Engineer: The target is a polymerase nucleotidyl transferase domain-containing protein from Bacteroidota, possibly just one domain of it: MKLIENNIQKIFALCKKYKVSKLFVFGSILTDRFNDDSDVDFVVSFNKVEVNDYFDNYFDFKYSLEELFGRKVDLLEEQTIKNPYLKKNVDATKALIYG

The starting design is an 86-residue minibinder: SLLEELAEQVKNLLREKGVDVSGYIDERYDILGIILQPEVSKEAKAAFAMKLLYEIMKDQPFTEREKRAIFKEGFILVMDFVKKNQ

This is the structural model for those sequences.
């Protein structure tokens, strides 16, 4: 969680820029197993992004987070998590960052 | 059916780019079915189209720049199909 806390204002600025509605972290960043080689896993939802802009908005947000953290970011869209076991695990372990 | 037409158009585009699309039929058809439902919002259709193309492209032997370019062509194809057939 220190990675998030140390960058929280920059994360908020990116969320505003790319029209993020809600942003959660989940996975290893919430555990003692998180290290410098770990990916950062996010769940995201976007607000009022036009279809023609959605693709670039998603990837530019993802790449901006990767640049900020200097590591790979996995960015899951909340409305597409349909596997009930994955959904339960994510919902049980996720922490709200923005929104 | 519209589902079979969309699936074939996506497959043809990806095959032209050298992407192997065999072996992912059930999950792909489920996602395509959701995208074609009239009650699904435009924003959700876009998110599901992103998920579809991510799942196809994530393990392909392309550079990240090439993956993004192919991914974007696929996304536009899907969303244009939805627009034309609503």
């Amino acid at each position: 969680m220190k990675l998030i806390e140390n960058n929280i204002q920059k994360i908020f600025a990116l969320c505003k820029k790319y029209k993020v509605s809600k942003l959660f972290v989940f996975g290893s960043i919430l555990t003692d197993r998180f290290n410098d080689d770990s990916d950062v896993d996010f769940v995201v939802s976007f607000n009022k992004v036009e279809v023609n802009d959605y693709f670039d908005n998603y990837f530019d947000f993802k790449y901006s987070l990767e640049e900020l953290f200097g590591r790979k970011v996995d960015l899951l869209e909340e409305q597409t998590i349909k596997n009930p076991y994955l959904k339960k695990n994510v919902d049980a372990t996720k922490a709200l960052i923005y929104g | 059916s519209l589902l079979e037409e969309l699936a074939e158009q996506v497959k043809n585009l990806l095959r032209e780019k050298g992407v192997d699309v065999s072996g992912y039929i059930d999950e792909r058809y489920d996602i395509l079915g959701i995208i074609l439902q009239p009650e699904v919002s435009k924003e959700a259709k876009a998110a599901f189209a992103m998920k579809l193309l991510y799942e196809i492209m994530k393990d392909q032997p392309f550079t990240e720049r090439e993956k993004r370019a192919i991914f974007k062509e696929g996304f536009i194809l899907v969303m244009d199909f939805v627009k034309k057939n609503q």

Where do they meet?

Analyst: The structures and binding effects here are all inferred by computation, not observed. Binder helices 3 and 4 cover an aromatic patch formed by the target's Tyr54, Phe55, Tyr58 and Phe59. On helix 4, Arg68 pairs with target Asp56 and Asp60, while helix 3 reaches target Glu77, Gln79, Thr80 and Lys82. Both chains have a Tyr54, so I'll specify which I mean.

Engineer: Would the first step, K72R on helix 4, help or hurt the interaction?

Analyst: Neither, really, in the prediction. Like the lysine, arginine lies against target Phe55 and forms a salt bridge with Asp56. Either long, positive side chain seems to serve, and Lys72 stays.

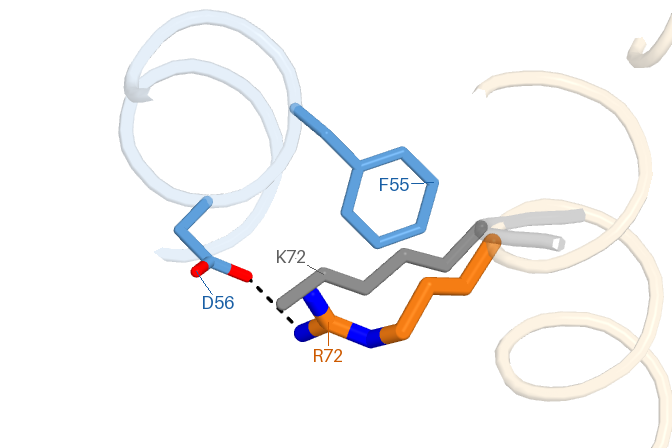
K72R beside target Phe55 and Asp56, with the old side chain gray, the new one orange and target residues blue. The close-ups each come from a single predicted structure, whose polar contacts are dashed; a bond that most other predictions lack is treated as absent in the text.

Engineer: Does binding survive M50I intact?

Analyst: Yes, and it is predicted to improve. On helix 3, isoleucine meets the same target residues as methionine: Tyr54, Phe55, Tyr58 and Phe59. Binder Ala47 also gains contact with target Tyr54. A stiffer, branched side chain may fit these rings more snugly. This becomes the best design so far.

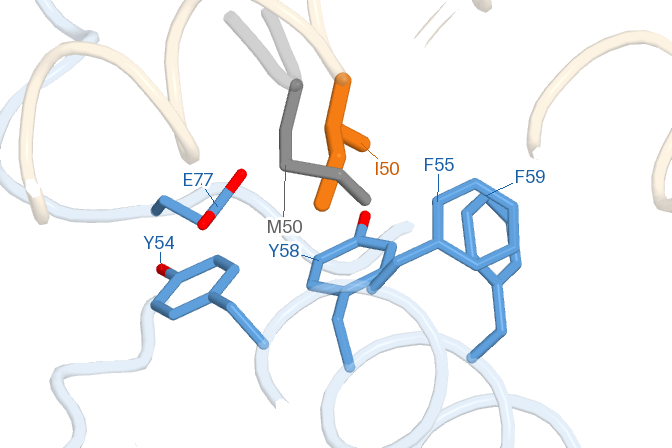
M50I among target Tyr54, Phe55, Tyr58 and Phe59.

Engineer: Does M79R make this a better binder?

Analyst: No, its predicted binding is about the same. Met79 on helix 4 only grazes target Val51, whereas arginine rests against it and hydrogen-bonds to target Asn52. Meanwhile, binder Asp30 loses its salt bridge to target Lys82. The changes may offset each other, and Met79 remains.

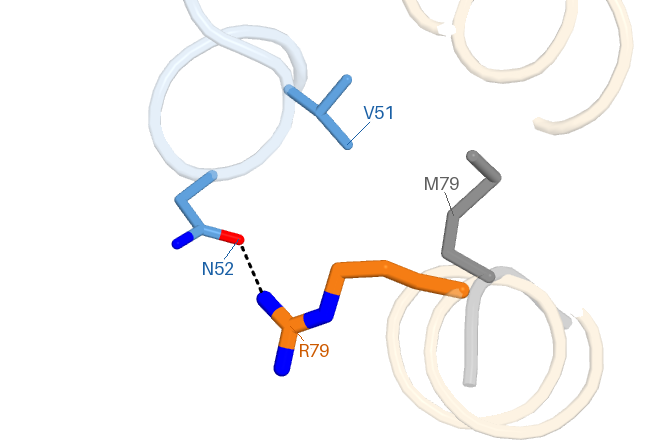
M79R near target Val51 and Asn52.

Engineer: Would A46I help or hurt?

Analyst: Hurt, and badly, by the prediction. Ala46 on helix 3 sits against target Tyr54. With isoleucine, the complex cannot be modelled reliably, so there are no new contacts to read. Plausibly the space fits a methyl group but not a bulky branch. Alanine stays.

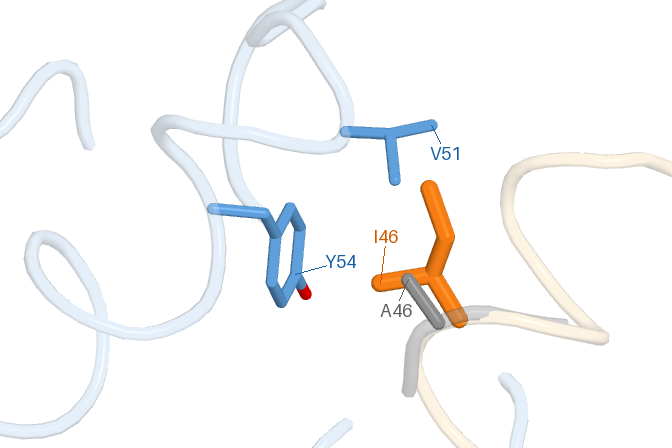
A46I with target Val51 and Tyr54.

Engineer: Does binding hold up with E43Q?

Analyst: Yes, and the computed binding improves. Both side chains lean from helix 3 onto target Tyr54, but glutamine adds hydrogen bonds to the target backbone at Phe46, Asn47 and Val49. Its amide can donate to backbone carbonyls, which glutamate cannot. That may explain the gain, despite the loss of binder Asp30's salt bridge to target Lys82. E43Q is carried forward.

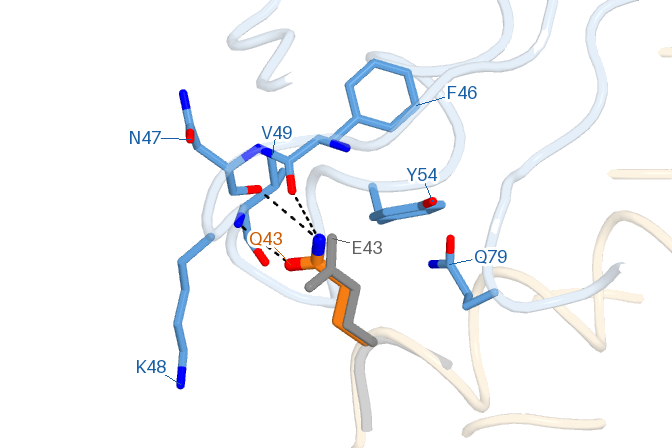
E43Q beside target Phe46, Asn47, Val49 and Tyr54.

Engineer: Is the binder any better with F71M?

Analyst: Yes, it is predicted to be far better. Methionine on helix 4 touches target Phe55 and Phe59, as phenylalanine does, and binder Tyr54 now reaches target Lys62. Perhaps a slimmer, flexible side chain lets the surfaces settle together. The mutation joins the best design so far.

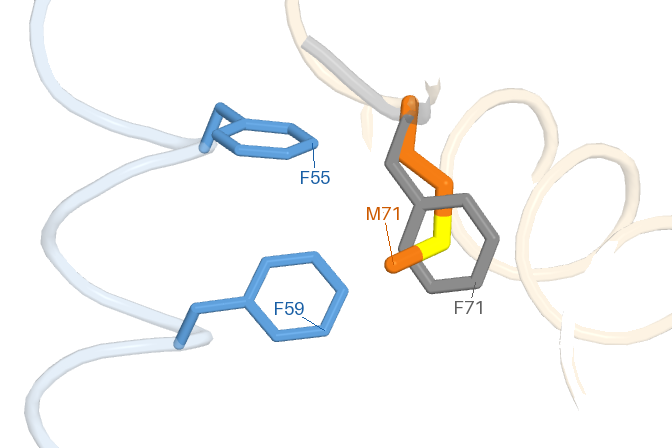
F71M against target Phe55 and Phe59.

Engineer: Would I50V strengthen or weaken the interaction?

Analyst: Neither, as modelled. Valine keeps isoleucine's contacts with target Tyr54, Phe55, Tyr58 and Phe59, and binder Tyr54 picks up target Phe59. Both side chains branch close to the backbone, so that shape may matter more than the extra carbon. Ile50 stays.

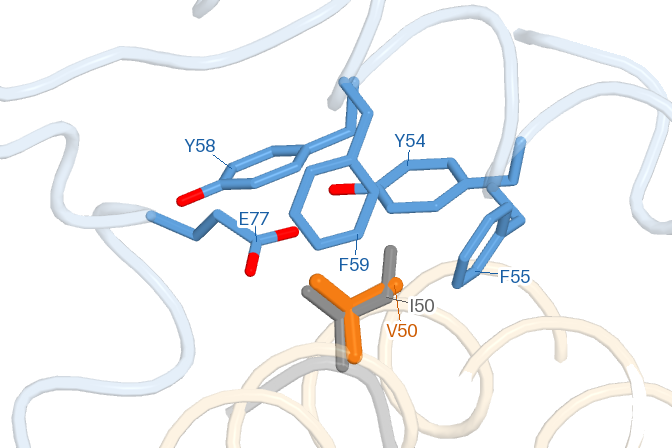
I50V among target Tyr54, Phe55, Tyr58 and Phe59.

Engineer: Does binding survive K42R?

Analyst: Yes, it is predicted to remain intact. Lys42 on helix 3 only brushes target Val51, and arginine makes fuller contact. That seems to add little at the interface's edge, so the lysine is kept.

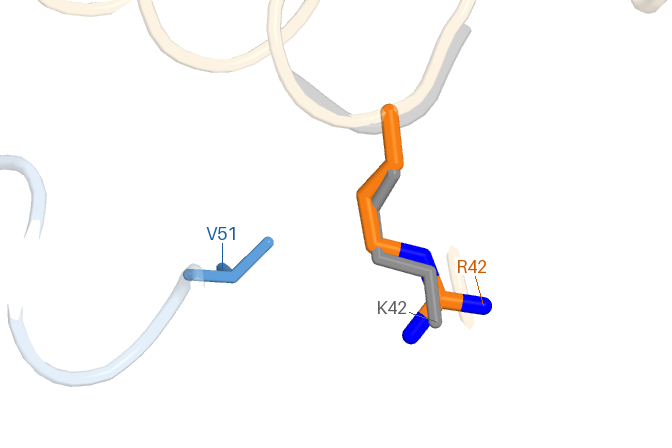
K42R near target Val51.

Engineer: Does I50M make a better binder at this step?

Analyst: No, a far worse one in the prediction. Methionine still meets target Tyr54, Phe55, Tyr58 and Phe59, but binder Tyr54 loses touch with target Lys62. The longer chain may hold helix 3 in a poorer position, which fits the other variants here. Isoleucine remains.

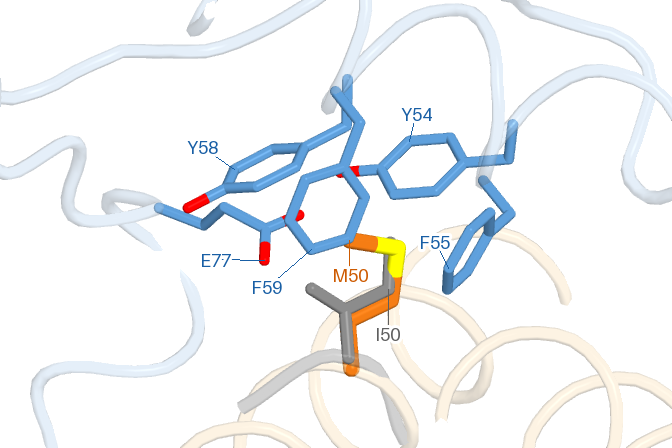
I50M facing target Tyr54, Phe55, Tyr58 and Phe59.

Engineer: Would M71W help or hurt?

Analyst: It is expected to hurt. Tryptophan retains the contacts with target Phe55 and Phe59, but binder Tyr54 again parts from target Lys62. Since phenylalanine also trails methionine here, rigid rings probably fit this spot poorly, aromatic though it is. Met71 stays.

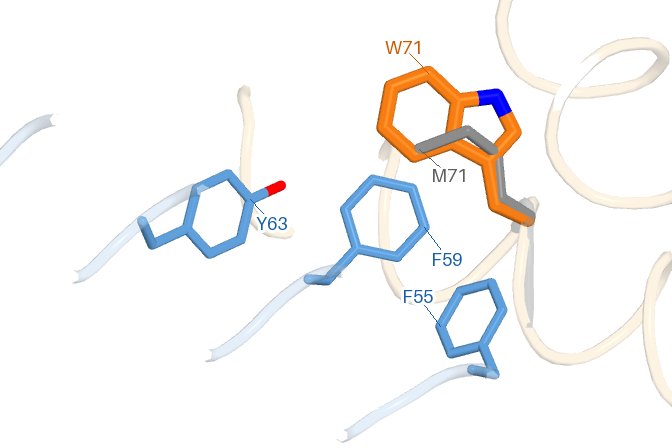
M71W with target Phe55, Phe59 and Tyr63.

Engineer: Does binding come through the binder's Y54R intact?

Analyst: Yes, with little predicted change. The tyrosine on helix 3 rests on target Lys62. Arginine instead lies along target Tyr58 and Phe59, hydrogen-bonds to Tyr58 and the Leu75 backbone, and forms a salt bridge with Asp74. The cost of stripping water from those polar groups may cancel the benefit. The tyrosine is retained.

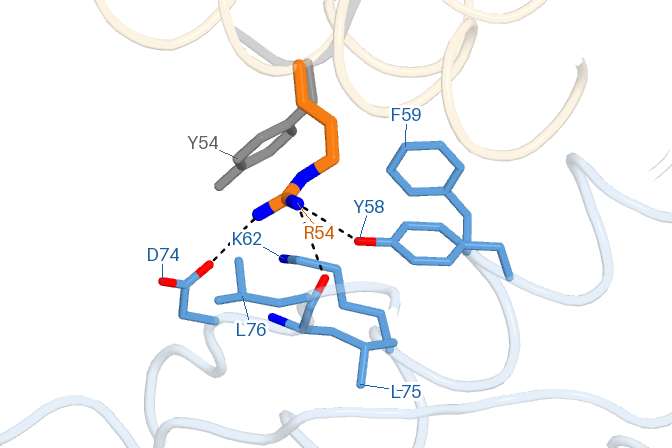
Binder Y54R near target Tyr58, Phe59, Lys62, Asp74 and Leu75.

Engineer: Does K42D improve the binder?

Analyst: No, its computed binding is much the same. Aspartate, like lysine, hardly reaches target Val51. With arginine also neutral, charge appears unimportant here, and Lys42 stays.

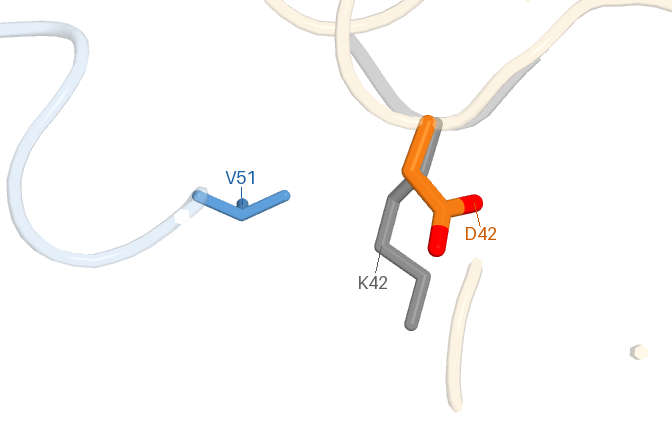
K42D beside target Val51.

Engineer: Would F48L help or hurt the interaction?

Analyst: Hurt, according to the prediction. Phe48 on helix 3 spans target Gln79, Thr80 and Lys82, while leucine reaches only Thr80. The broad ring seems to cover surface that leucine cannot, so it is kept.

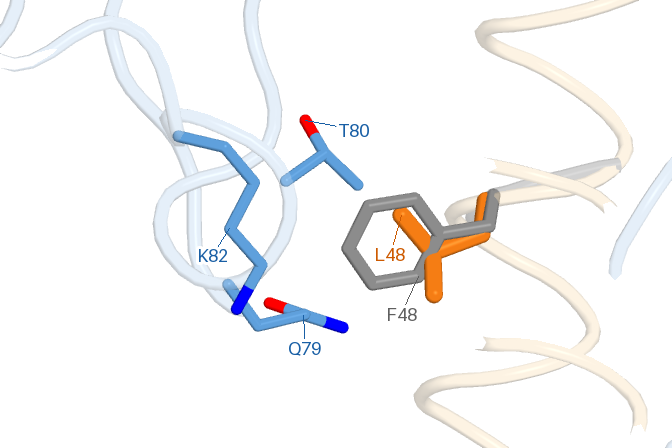
F48L with target Gln79, Thr80 and Lys82.

Engineer: Does binding survive Q43M intact?

Analyst: No, it is predicted to weaken. In the best design so far, Gln43 hydrogen-bonds to the target backbone at Asn47 and Val49 and touches target Tyr54. Methionine contacts target Val49, Val51 and Tyr54 but makes none of those bonds. Nonpolar contact is apparently a poor substitute, and glutamine stays.

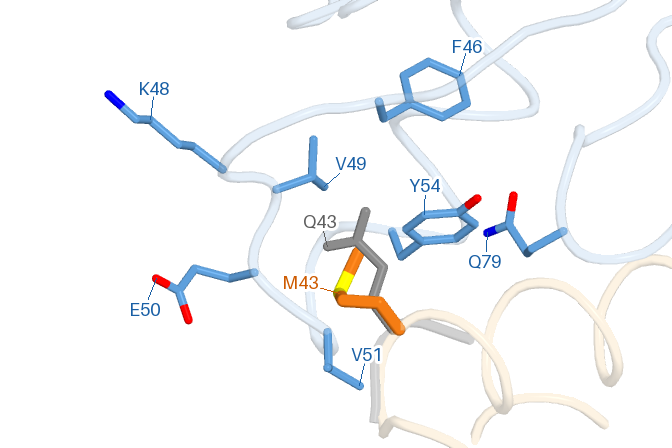
Q43M near target Val49, Val51 and Tyr54.

Engineer: Does Q43H make it a better binder?

Analyst: No, a worse one, as modelled. Histidine keeps the bond to target Val49's backbone and the contact with target Tyr54, but loses the bond to Asn47. Binder Met79 also slips off target Val51. The ring may be unable to match the amide's geometry, so Gln43 remains.

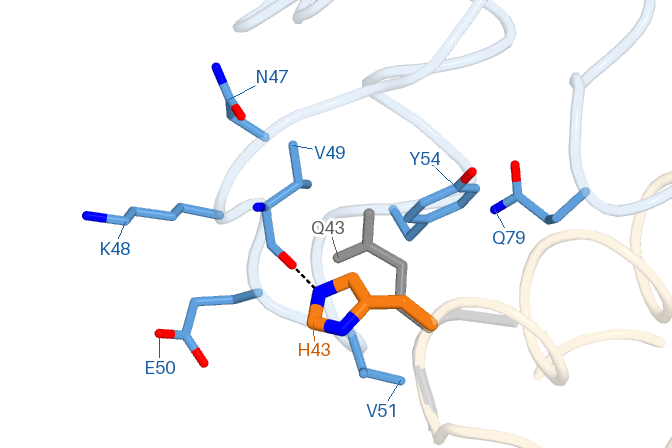
Q43H beside target Asn47, Val49, Val51 and Tyr54.

Engineer: Would A47P help or hurt?

Analyst: The prediction says hurt. Proline touches target Tyr54, Glu77 and Gln79 just as alanine does, but binder Gln43 loses its bond to target Asn47 and its contact with target Tyr54. Proline lacks the backbone hydrogen a helix relies on, so it may distort helix 3 a turn from Gln43. It is not kept.

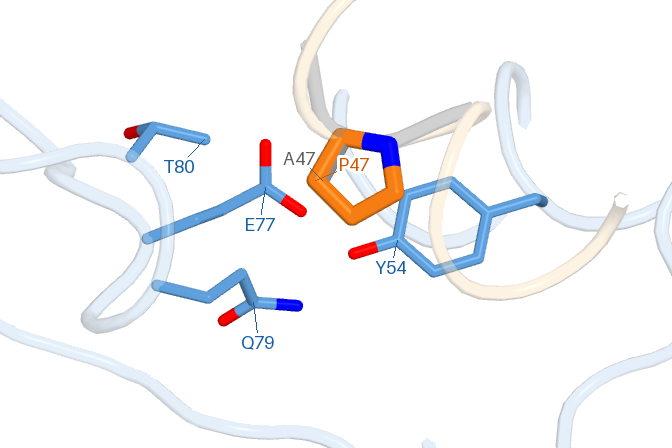
A47P with target Tyr54, Glu77, Gln79 and Thr80.

Engineer: Does binding hold up with Q43F?

Analyst: No, predicted binding falls sharply. Phenylalanine lies against target Phe46, Val49 and Tyr54, but glutamine's backbone hydrogen bonds vanish, and binder Met79 loses target Val51. A bulky ring may cover polar backbone groups without giving them a partner. Glutamine stays.

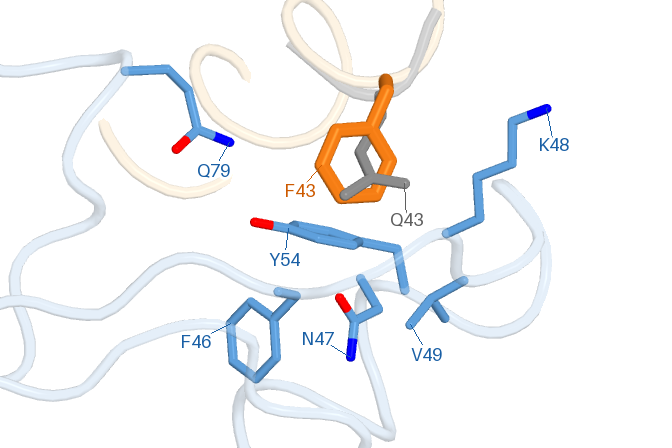
Q43F among target Phe46, Asn47, Val49 and Tyr54.

Engineer: Is the binder better with A47K?

Analyst: No, it is predicted to be worse. Lysine keeps alanine's contacts with target Tyr54, Glu77 and Gln79, adding a salt bridge to Glu77 and a hydrogen bond to Gln79. However, binder Gln43 shifts onto target Val51, giving up target Tyr54 and the backbone bonds to Asn47 and Val49. That loss seems to outweigh the additions, so Ala47 remains.

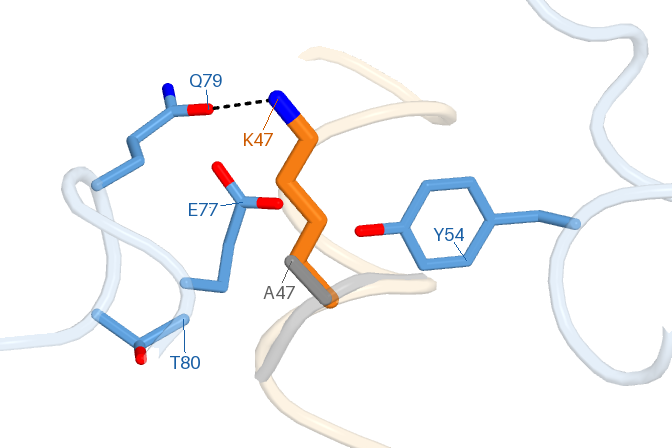
A47K beside target Tyr54, Glu77, Gln79 and Thr80.

Engineer: Which design is best overall?

Analyst: The one carrying E43Q+M50I+F71M. Its interface is modelled with confidence, and it is predicted to bind far better than the start: SLLEELAEQVKNLLREKGVDVSGYIDERYDILGIILQPEVSKQAKAAFAIKLLYEIMKDQPFTEREKRAIMKEGFILVMDFVKKNQ

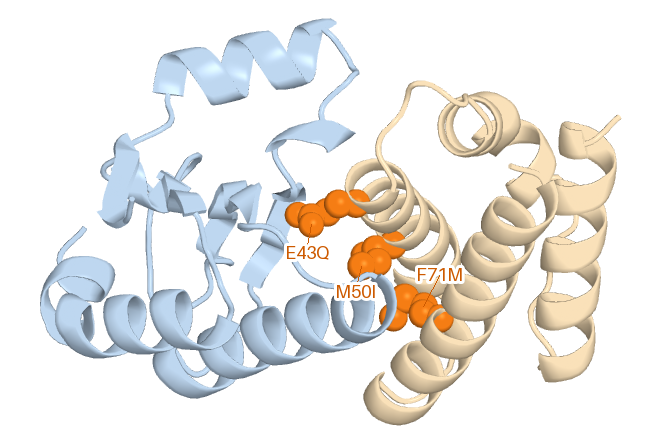
The final complex, with the target pale blue, the binder pale orange and the side chains of E43Q+M50I+F71M as orange spheres.

Engineer: So what does this target want from a binder?

Analyst: The predictions favor closely fitted nonpolar side chains over the target's aromatic patch. That means branched isoleucine or valine at binder position 50, and flexible methionine rather than a ring at 71. They also favor small alanines at 46 and 47, a broad phenylalanine at 48, and glutamine at 43 to hydrogen-bond with the backbone of the target's loop. Positive side chains at 68 and 72 meet the target's aspartates and binder Phe75 rests on target Phe55, though 68 and 75 are untested. Binder positions 42, 54, 72 and 79 tolerate the mutations tried.

The predictions argue against bulk at 46, proline or lysine at 47, leucine at 48, methionine at 50, and giving up the amide at 43. They also suggest that an added salt bridge need not help, especially if it pulls Gln43 away from the target's backbone.